A single methionine on one helix of the target, a glutathione S-transferase from Pleosporales, lay against several binder side chains in the starting model. The binder was a 69-residue miniprotein. Every structure and binding outcome described here came from computational prediction, and none was measured in an assay.

Target sequence: MTLHEIRLFHSPGSCSTAAHILLKESGLPFSTEVINVMQGFPAEFLHLNPKGRVPFLHMDGETITEMPAIMTAIAQLVPDKKFLGSTNLDIVRSYEWFNFLAGDLHAQGFFTFFRPHYFADDEATYDSIREKGRTKIYKCYAIIEEKLEGVHAVGSAFSAVDAYLLPFYRWGTANEFATKERYPKYTKLVENLAGMESVRAVCEAEGIDPMFGRRPQL

Starting binder: MEKFDFDKFDIDDLRRLARRMPEPKKNQKKSEKELRRFMARQLNGDFAEFYADDPKFMKEFEEARKKAQ

The predicted pose of the binder on its target:
């Protein structure tokens, strides 16, 4: 086994959980560094990642940012695990999913919902901007539900896309966007992930539930 | 990782912070106990990254945190 120096810089319960799961499932030795973003990005790590964001992967002297790139780098270290799928078309479908999840759901959906200040200075507009984010999130979840045909997003086995789908489901339950009744196929994919030893171990280490974020208000 | 103790925060400061978070009318209807739990779940957990990049939120959060010390 080729020994790699692997450190994942992450925030528990964020989308970085997907990379943490993929590393655990890879069987590679790795370490983690938890960044409490509410205390600011630590100045001691800015030389590794000038973007000042998590997640990032430090691998054999290289810093890799952006979730799709991080997961691709991990997948390339263990090609026999087929984390991007088994066929050339599976790899293309993995990249299609990555761009959809990072761009449409995360950036246009959740960022808009939480960060109206990125789009306008006038706070009187913030609720309407948040509602655009909410509408986008619902559209993305409907697309996920329509595209899923089984308990794996790509091919017939666990892939990086399945790991990436988990944190968005958790965020969905925490904000009352996702329920078993509304998205039964998405729910089944996440239930299958929650049964994996690697996913349970990562969620225990991060102090999170594999399926649920914040409990809904009663 | 270090977590913030929202039981030590002034409730008026938490109400002010909540106006900058999604669903501000729903958040204002929360009891004091519910709001402190909400703050912990948001800021000690899954969604901290969304608030950490908001300069106005962070300014008010730091002021509230200093008062709570």
């Amino acid at each position: 086994m080729t020994l790699h120096e692997i450190r994942l810089f992450h925030s528990p319960g964020s989308c970085s959980t997907a990379a943490h799961i993929l590393l655990k499932e890879s069987g590679l030795p790795f370490s983690t560094e938890v960044i409490n973003v509410m205390q600011g990005f630590p100045a001691e790590f800015l030389h590794l990642n000038p973007k000042g964001r998590v997640p990032f992967l430090h691998m054999d002297g290289e810093t890799i940012t952006e979730m799709p790139a991080i997961m691709t780098a991990i997948a390339q270290l263990v090609p026999d695990k087929k984390f991007l799928g088994s066929t050339n078309l599976d790899i293309v479908r993995s990249y299609e999913w990555f761009n959809f999840l990072a761009g449409d759901l995360h950036a246009q959906g959740f960022f808009t919902f939480f960060r109206p200040h990125y789009f306008a200075d006038d706070e009187a507009t913030y609720d309407s901007i948040r509602e655009k984010g909410r509408t986008k999130i619902y559209k993305c979840y409907a697309i996920i539900e329509e595209k899923l045909e089984g308990v794996h997003a790509v091919g017939s086995a666990f892939s990086a896309v399945d790991a990436y789908l988990l944190p968005f489901y958790r965020w969905g339950t925490a904000n009352e966007f996702a329920t078993k009744e509304r998205y039964p196929k998405y729910t089944k994919l996440v239930e299958n992930l929650a049964g994996m030893e690697s996913v349970r171990a990562v969620c225990e280490a991060e102090g999170i539930d594999p399926m649920f974020g914040r409990r809904p208000q009663l | 990782m270090e977590k913030f103790d929202f039981d030590k925060f002034d409730i008026d400061d938490l109400r002010r912070l909540a106006r900058r978070m999604p669903e501000p009318k729903k958040n204002q209807k929360k009891s004091e106990k519910e709001l402190r739990r909400f703050m912990a779940r948001q800021l000690n957990g899954d969604f901290a990254e969304f608030y950490a990049d908001d300069p106005k939120f962070m300014k008010e959060f730091e002021e509230a945190r200093k008062k709570a010390q």

That methionine, target Met38, was surrounded by binder Phe4, Leu43, Ala48, Phe57, Met58 and Phe61. Binder Phe47 and Phe50, in the fourth helix, met an aromatic patch around target Phe114 and Trp171, while binder Pro22 rested on target Phe113 and Phe114. Salt bridges joined binder Arg20, Glu23, Asp46 and Asp53 to target Glu123, Arg134, Arg170 and Arg115, respectively. All mutations were made in the binder, each time on the best design so far.

With the first candidate, p.Phe47His, the binder ended up with worse predicted binding. Phe47 had lain against target Phe114, Trp171 and Ala174. Histidine kept the two aromatic partners and hydrogen-bonded to target Asn175, but let go of Ala174. A polar ring was probably a poor trade in such greasy surroundings, even with a new hydrogen bond.

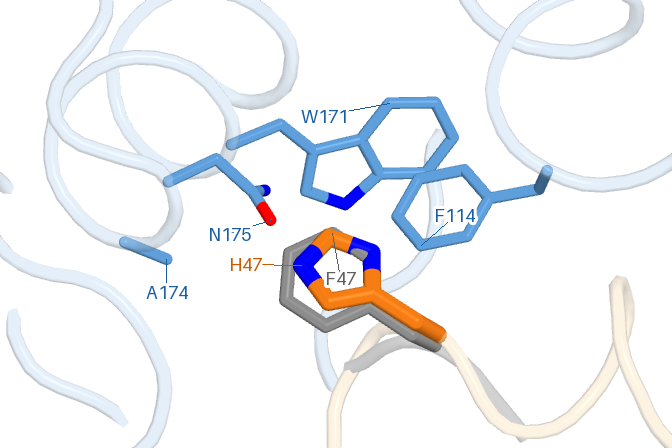
Binder p.Phe47His beside target Phe114, Trp171, Ala174 and Asn175, with the old side chain gray, the new one orange and target residues blue. Throughout, dashed lines are the polar contacts of just the one model drawn; some don't hold up in repeat predictions, and the text doesn't count them.

The combination p.Glu2Ile/p.Phe38Tyr/p.Leu43Gly/p.Ala48Phe, compared with the starting design, produced far looser predicted binding. The binder could no longer be placed reliably, so its new contacts were unknown. Glu2 had hydrogen-bonded to target Asn36 and Gln39, Leu43 and Ala48 had flanked target Met38, and binder Phe38 had lacked a steady partner. Stripping one side chain from beside the methionine while enlarging another may have spoiled the fit, but no single mutation could be blamed.

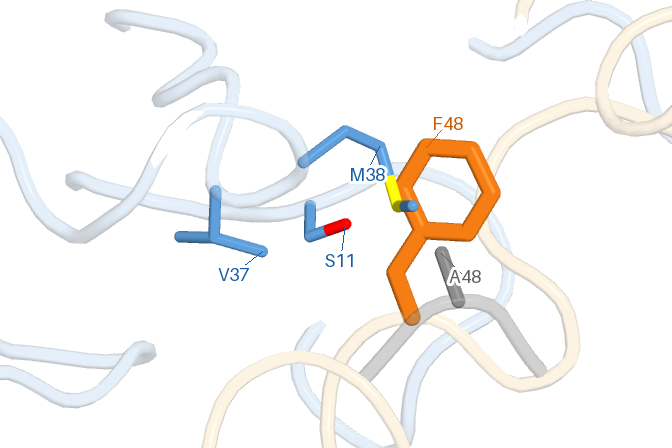
Binder p.Ala48Phe with target Ser11, Val37 and Met38.

The p.Arg41Ser/p.Ala48Leu variant showed essentially unchanged predicted binding. In the third helix, serine exchanged the arginine's contact with target Arg214 for contacts with Arg215 and Pro216. Leucine touched target Met38 as alanine had, so there seemed to be room for it but no evident reward.

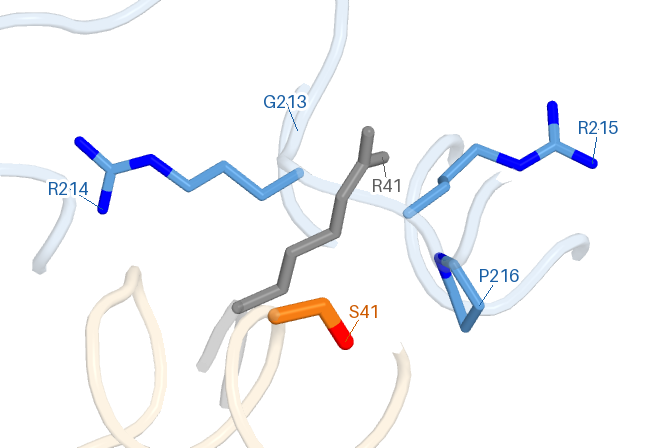
Binder p.Arg41Ser with the target stretch from Gly213 to Pro216.

Versus the starting design, p.Arg19Lys was predicted to bind about equally well. Both side chains at this first-helix position were positive and only grazed target Arg130, so little changed chemically.

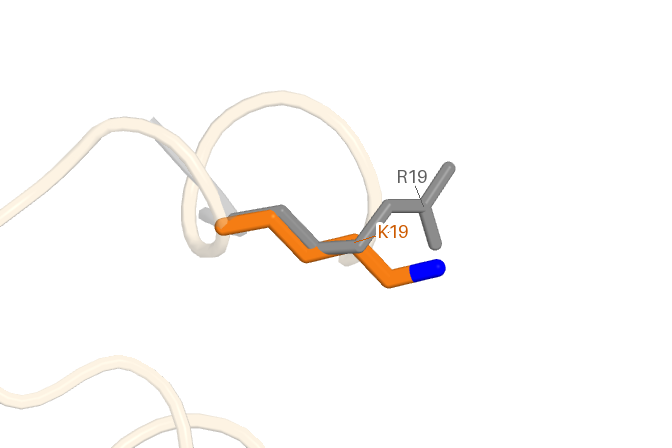
Binder p.Arg19Lys, with no target residue near enough to be drawn.

Carrying p.Lys3Leu, the modelled complex appeared more stable, and this candidate became the best design so far. Lys3, in the N-terminal loop, had no lasting partner, whereas leucine brushed target Arg214. Elsewhere, binder Pro22 gained target Arg130 and binder Ala40 gained target Pro216, while binder Arg41 left Arg214. Removing a positive charge near an arginine-bearing loop may have helped, though so light a contact hardly explained the gain.

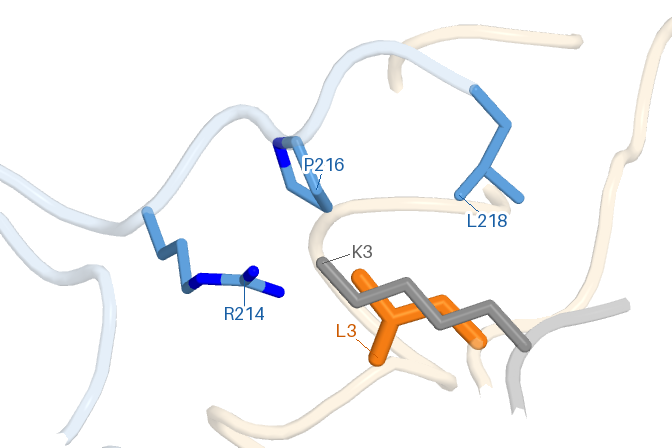
Binder p.Lys3Leu with target Arg214, Pro216 and Leu218.

As for p.Asp54Ser, the binder ended up with worse predicted binding. Asp54, in the loop after the fourth helix, had leaned on target His117 and hydrogen-bonded to it. The shorter, neutral serine scarcely reached that ring, and the loss of close contact was a plausible cause.

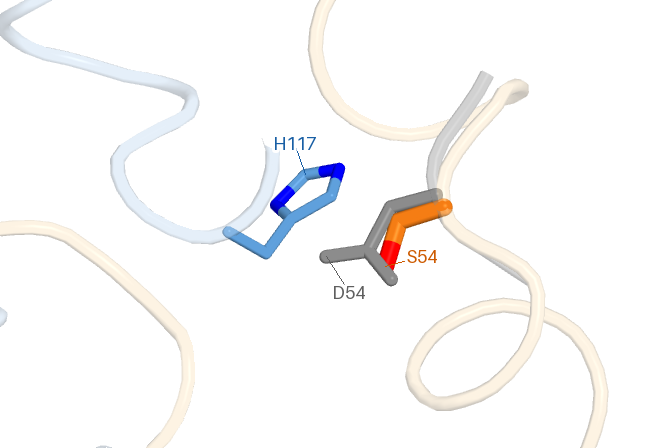
Binder p.Asp54Ser with target His117.

Introducing p.Glu23Asn/p.Ala40Arg/p.Glu49Pro/p.Phe61Ser produced far looser computed binding than the best design so far. Asn23 lost the salt bridge to target Arg134, Arg40 lost target Pro216, and Ser61 lost target Met38. Pro49 kept the backbone hydrogen bond to target Arg115 and touched Val37, although proline can strain a helix. The cost could not be divided among these changes.

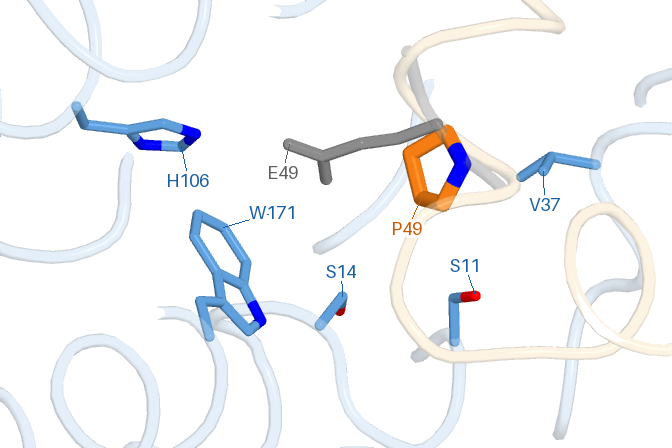
Binder p.Glu49Pro with target Ser11, Ser14, Val37, His106 and Trp171.

The p.Glu23Asp/p.Phe47Met variant showed better predicted binding, and both mutations joined Leu3 in the best design so far. Asp23 preserved the salt bridge to target Arg134, despite sitting near the like-charged Glu131. Met47 held target Phe114 and Trp171 but gave up Ala174 and Asn175, while binder Asp53 gained contact with target Tyr118. A flexible, nonpolar methionine may have settled well between the rings, but neither mutation was tested alone.

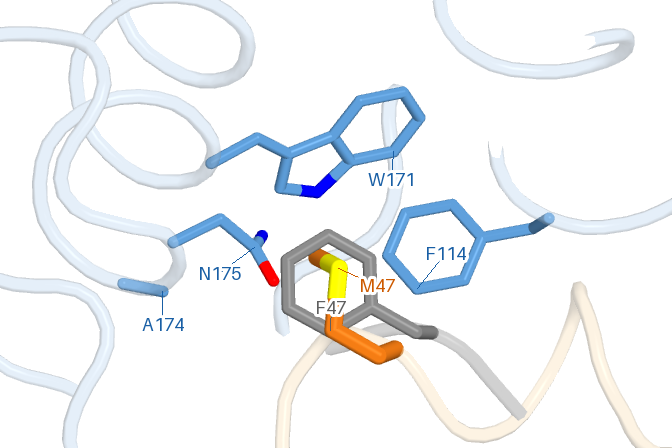
Binder p.Phe47Met with target Phe114, Trp171, Ala174 and Asn175.

Versus this new best design, p.Arg37Glu was predicted to bind about equally well. Neither residue at this third-helix position engaged the target steadily, which probably explained why reversing the charge was tolerated. The hydrogen bond from binder Asp54 to target His117 disappeared without evident cost.

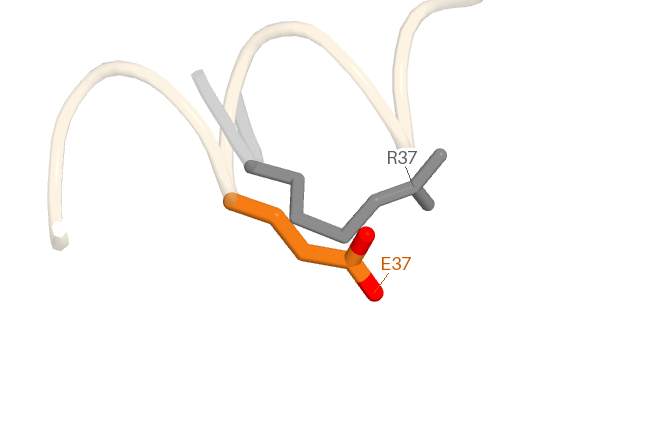
Binder p.Arg37Glu, with no target residue within drawing range.

Carrying p.Ala48Met/p.Phe50Ser, the modelled complex appeared far less stable. Phe50 had nestled among target His106, Phe110, Phe114, Arg115 and Trp171, with a backbone hydrogen bond to Arg115. Serine retained only Phe114, and binder Met1 also came away from the target. Met48 still touched target Met38, so the emptied aromatic pocket was the likelier cause, though this was not isolated.

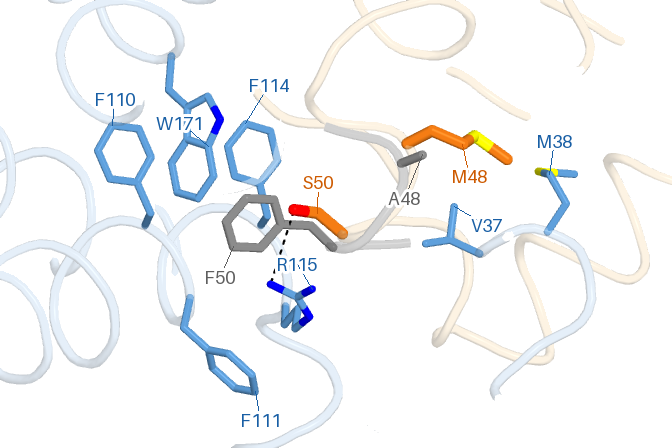
Binder p.Phe50Ser and p.Ala48Met with target residues including Met38, Phe110, Phe114, Arg115 and Trp171.

As for p.Asn44Asp/p.Tyr51Phe/p.Ala52Met/p.Asp54Thr, the binder ended up with far worse predicted binding. Asp44 lost a faint contact with target Arg215, and Phe51 added target Met38 to Phe114. Met52 stayed on target Val37 but swapped Met38 for target Arg53. Thr54 touched target Arg115 and His117 without the old hydrogen bond, and binder Phe50 lost its packing against Arg115. The bulk at position 52 may have shifted the fourth helix, but the contacts identified no clear culprit.

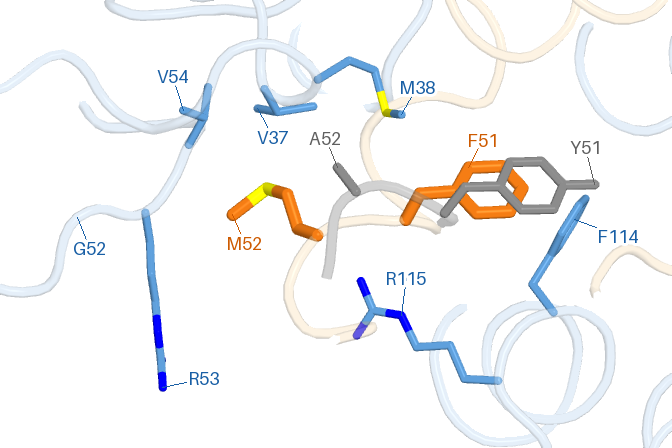
Binder p.Ala52Met and p.Tyr51Phe with target residues including Val37, Met38, Arg53 and Phe114.

The pair p.Leu3Ile/p.Ala48Asp, compared with the best design so far, produced looser predicted binding. Isoleucine skimmed target Arg215, as leucine had, and also Leu218. Asp48 put a carboxylate against target Val37 and Met38, and binder Ala52 lost its contact with Met38. Burying a charge against nonpolar side chains seemed the more probable penalty.

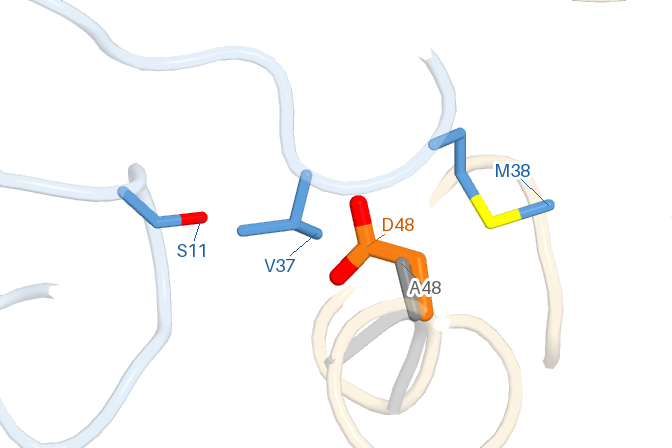
Binder p.Ala48Asp with target Ser11, Val37 and Met38.

The p.Pro22Glu variant showed far poorer predicted binding. Proline, in the loop after the first helix, had rested on target Phe113, Phe114 and Arg130. Glutamate kept the phenylalanines but lost Arg130, and the salt bridge from binder Lys56 to target Glu123 also vanished. The mutation likely both loosened the loop and placed a polar, charged group on a hydrophobic surface.

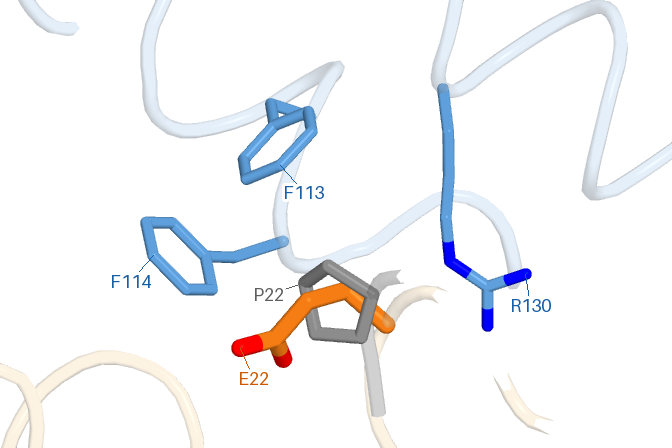
Binder p.Pro22Glu with target Phe113, Phe114 and Arg130.

Versus the best design so far, p.Met47Gly/p.Glu62Arg was predicted to bind worse. Glycine left target Phe114 and only just reached Trp171. In the fifth helix, Arg62 lost the glutamate's marginal contact with target Met38. The gap at position 47, along with glycine's weak helix preference, probably mattered more.

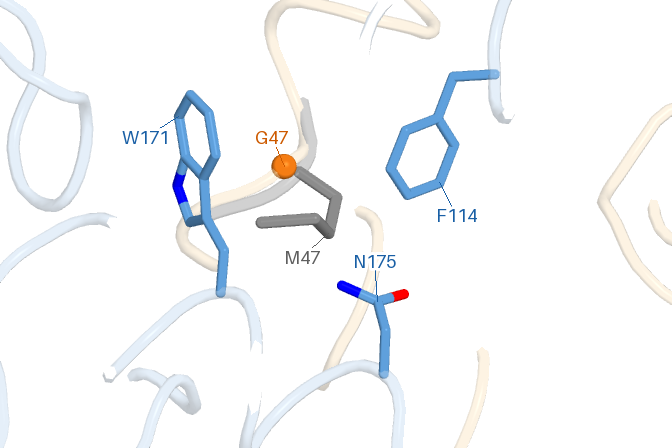
Binder p.Met47Gly with target Phe114, Trp171 and Asn175.

Carrying p.Arg41Gly/p.Gln42Val/p.Met47Phe/p.Glu49Pro, the modelled complex appeared far less stable. Gly41 came just within reach of target Arg214 and Arg215, and Val42 lost the glutamine's hydrogen bond to target Asn175. Phe47 regained target Ala174, while Pro49 traded target Trp171 for Val37 and kept its backbone bond to Arg115. Glycine and proline may have unsettled their helices, but Pro49 was again confounded with other mutations.

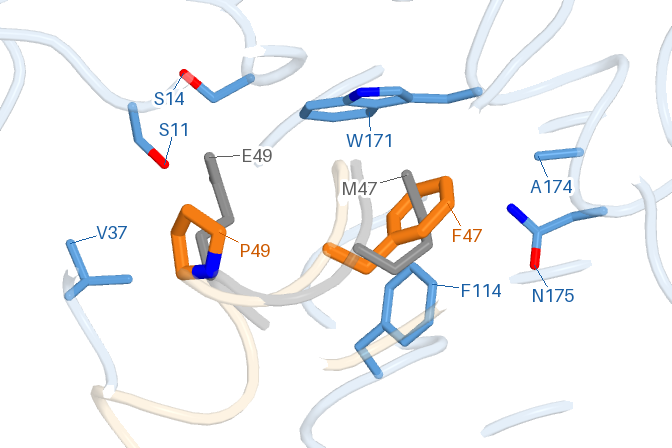
Binder p.Glu49Pro and p.Met47Phe with target residues including Val37, Phe114, Trp171 and Ala174.

As for p.Phe4Asn, the binder was predicted to bind about as well as before. The N-terminal loop gave up an aromatic contact with target Met38, and asparagine merely brushed target Leu218. This part of the methionine's surroundings was apparently dispensable.

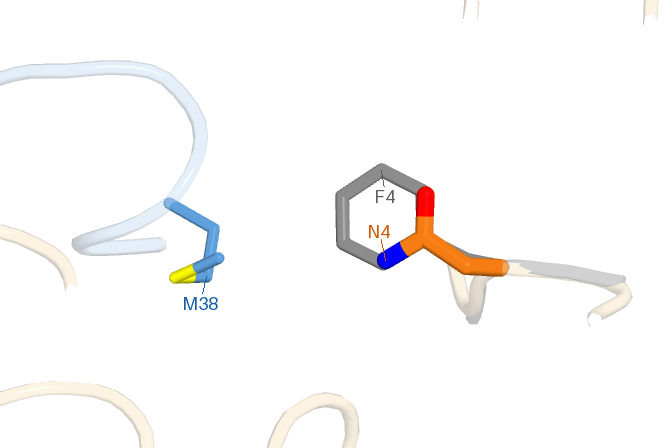
Binder p.Phe4Asn with target Met38.

The set p.Pro24His/p.Asn27Leu/p.Phe38His/p.Asp46Ala produced tighter predicted binding than the best design so far and replaced it. In the second helix, His24 kept the proline's contact with target Asp127 and added a hydrogen bond to it. Binder positions 27 and 38 had no steady partner before or after. Ala46 gave up the salt bridge to target Arg170 and sat only loosely by Gly13 and Trp171. Meanwhile, binder Phe50 gained target Phe111, and the hydrogen bond to target His117 passed from binder Asp54 to the backbone of Asp53. The new bond to Asp127 or the removal of a partly buried charge could have helped, but the credit belonged to the set.

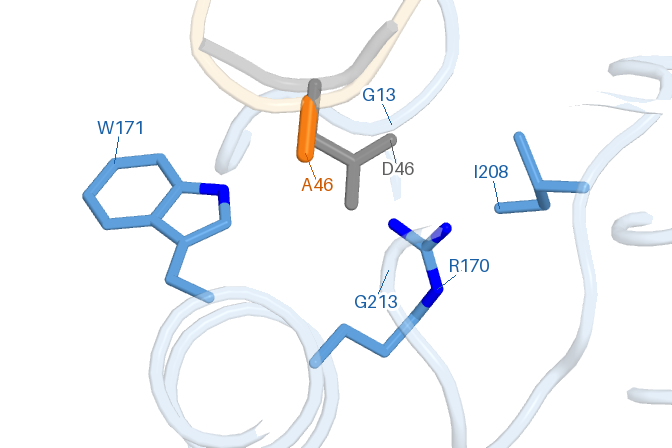
Binder p.Asp46Ala with target Gly13, Arg170, Trp171, Ile208 and Gly213.

The p.Pro22Gln variant showed poorer predicted binding. Glutamine kept target Phe113, Phe114 and Arg130 and even hydrogen-bonded to the backbone of the phenylalanines, although binder Glu49 lost target Trp171. Since a neutral replacement also fell short, proline's rigid, nonpolar ring seemed to matter beyond simply avoiding a charge.

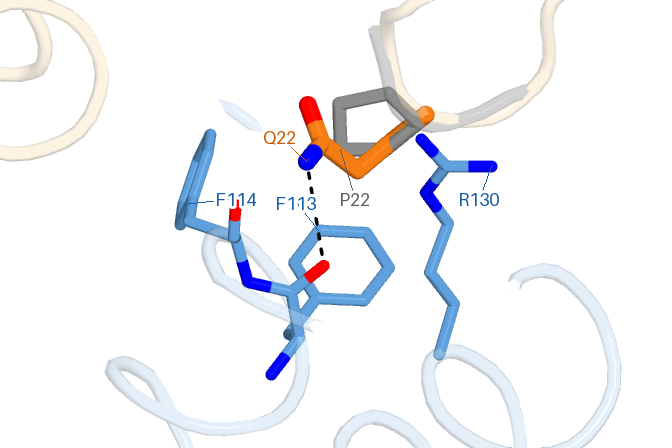
Binder p.Pro22Gln with target Phe113, Phe114 and Arg130.

The best design overall therefore carried p.Lys3Leu/p.Glu23Asp/p.Pro24His/p.Asn27Leu/p.Phe38His/p.Asp46Ala/p.Phe47Met. It was predicted to bind far better than the start, with a confidently modelled interface.

Final binder: MELFDFDKFDIDDLRRLARRMPDHKKLQKKSEKELRRHMARQLNGAMAEFYADDPKFMKEFEEARKKAQ

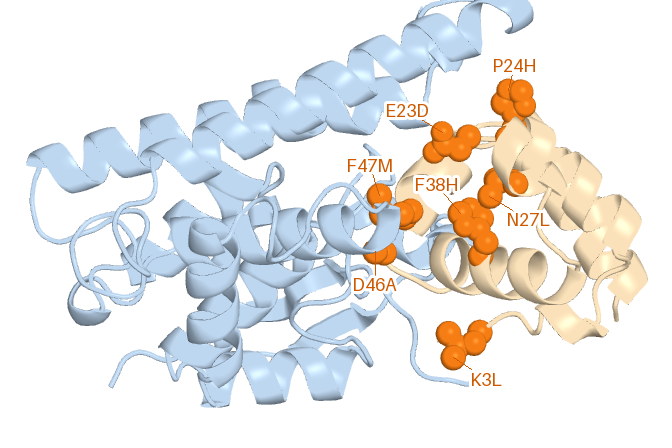
The final complex, with the target pale blue, the binder pale orange and side chains that differ from the start as orange spheres.

The predictions favored nonpolar cover for the target's aromatic patch: phenylalanine at binder position 50 in the pocket of His106, Phe110, Phe111, Phe114 and Trp171, methionine at 47 against Phe114 and Trp171, and proline at 22 on Phe113 and Phe114. Around target Met38, the favored design kept binder Leu43 and Phe61, with alanines at 48 and 52. Leu3 was preferred to lysine near the target's C-terminal loop.

At the rim, the predictions favored an acid at binder position 23 facing target Arg134, histidine at 24 facing target Asp127, and aspartate at 54 against target His117, although only the last was tested alone. Binder positions 4, 19, 37 and 41 tolerated the changes that left predicted binding level, and the salt bridge to target Arg170 was not required. The predictions argued against polar side chains at 22 and 47, even ones that added hydrogen bonds. Less certainly, because other mutations came along, they also argued against shrinking 50, placing a charge at 48, and putting glycine or proline into the helices that met the target.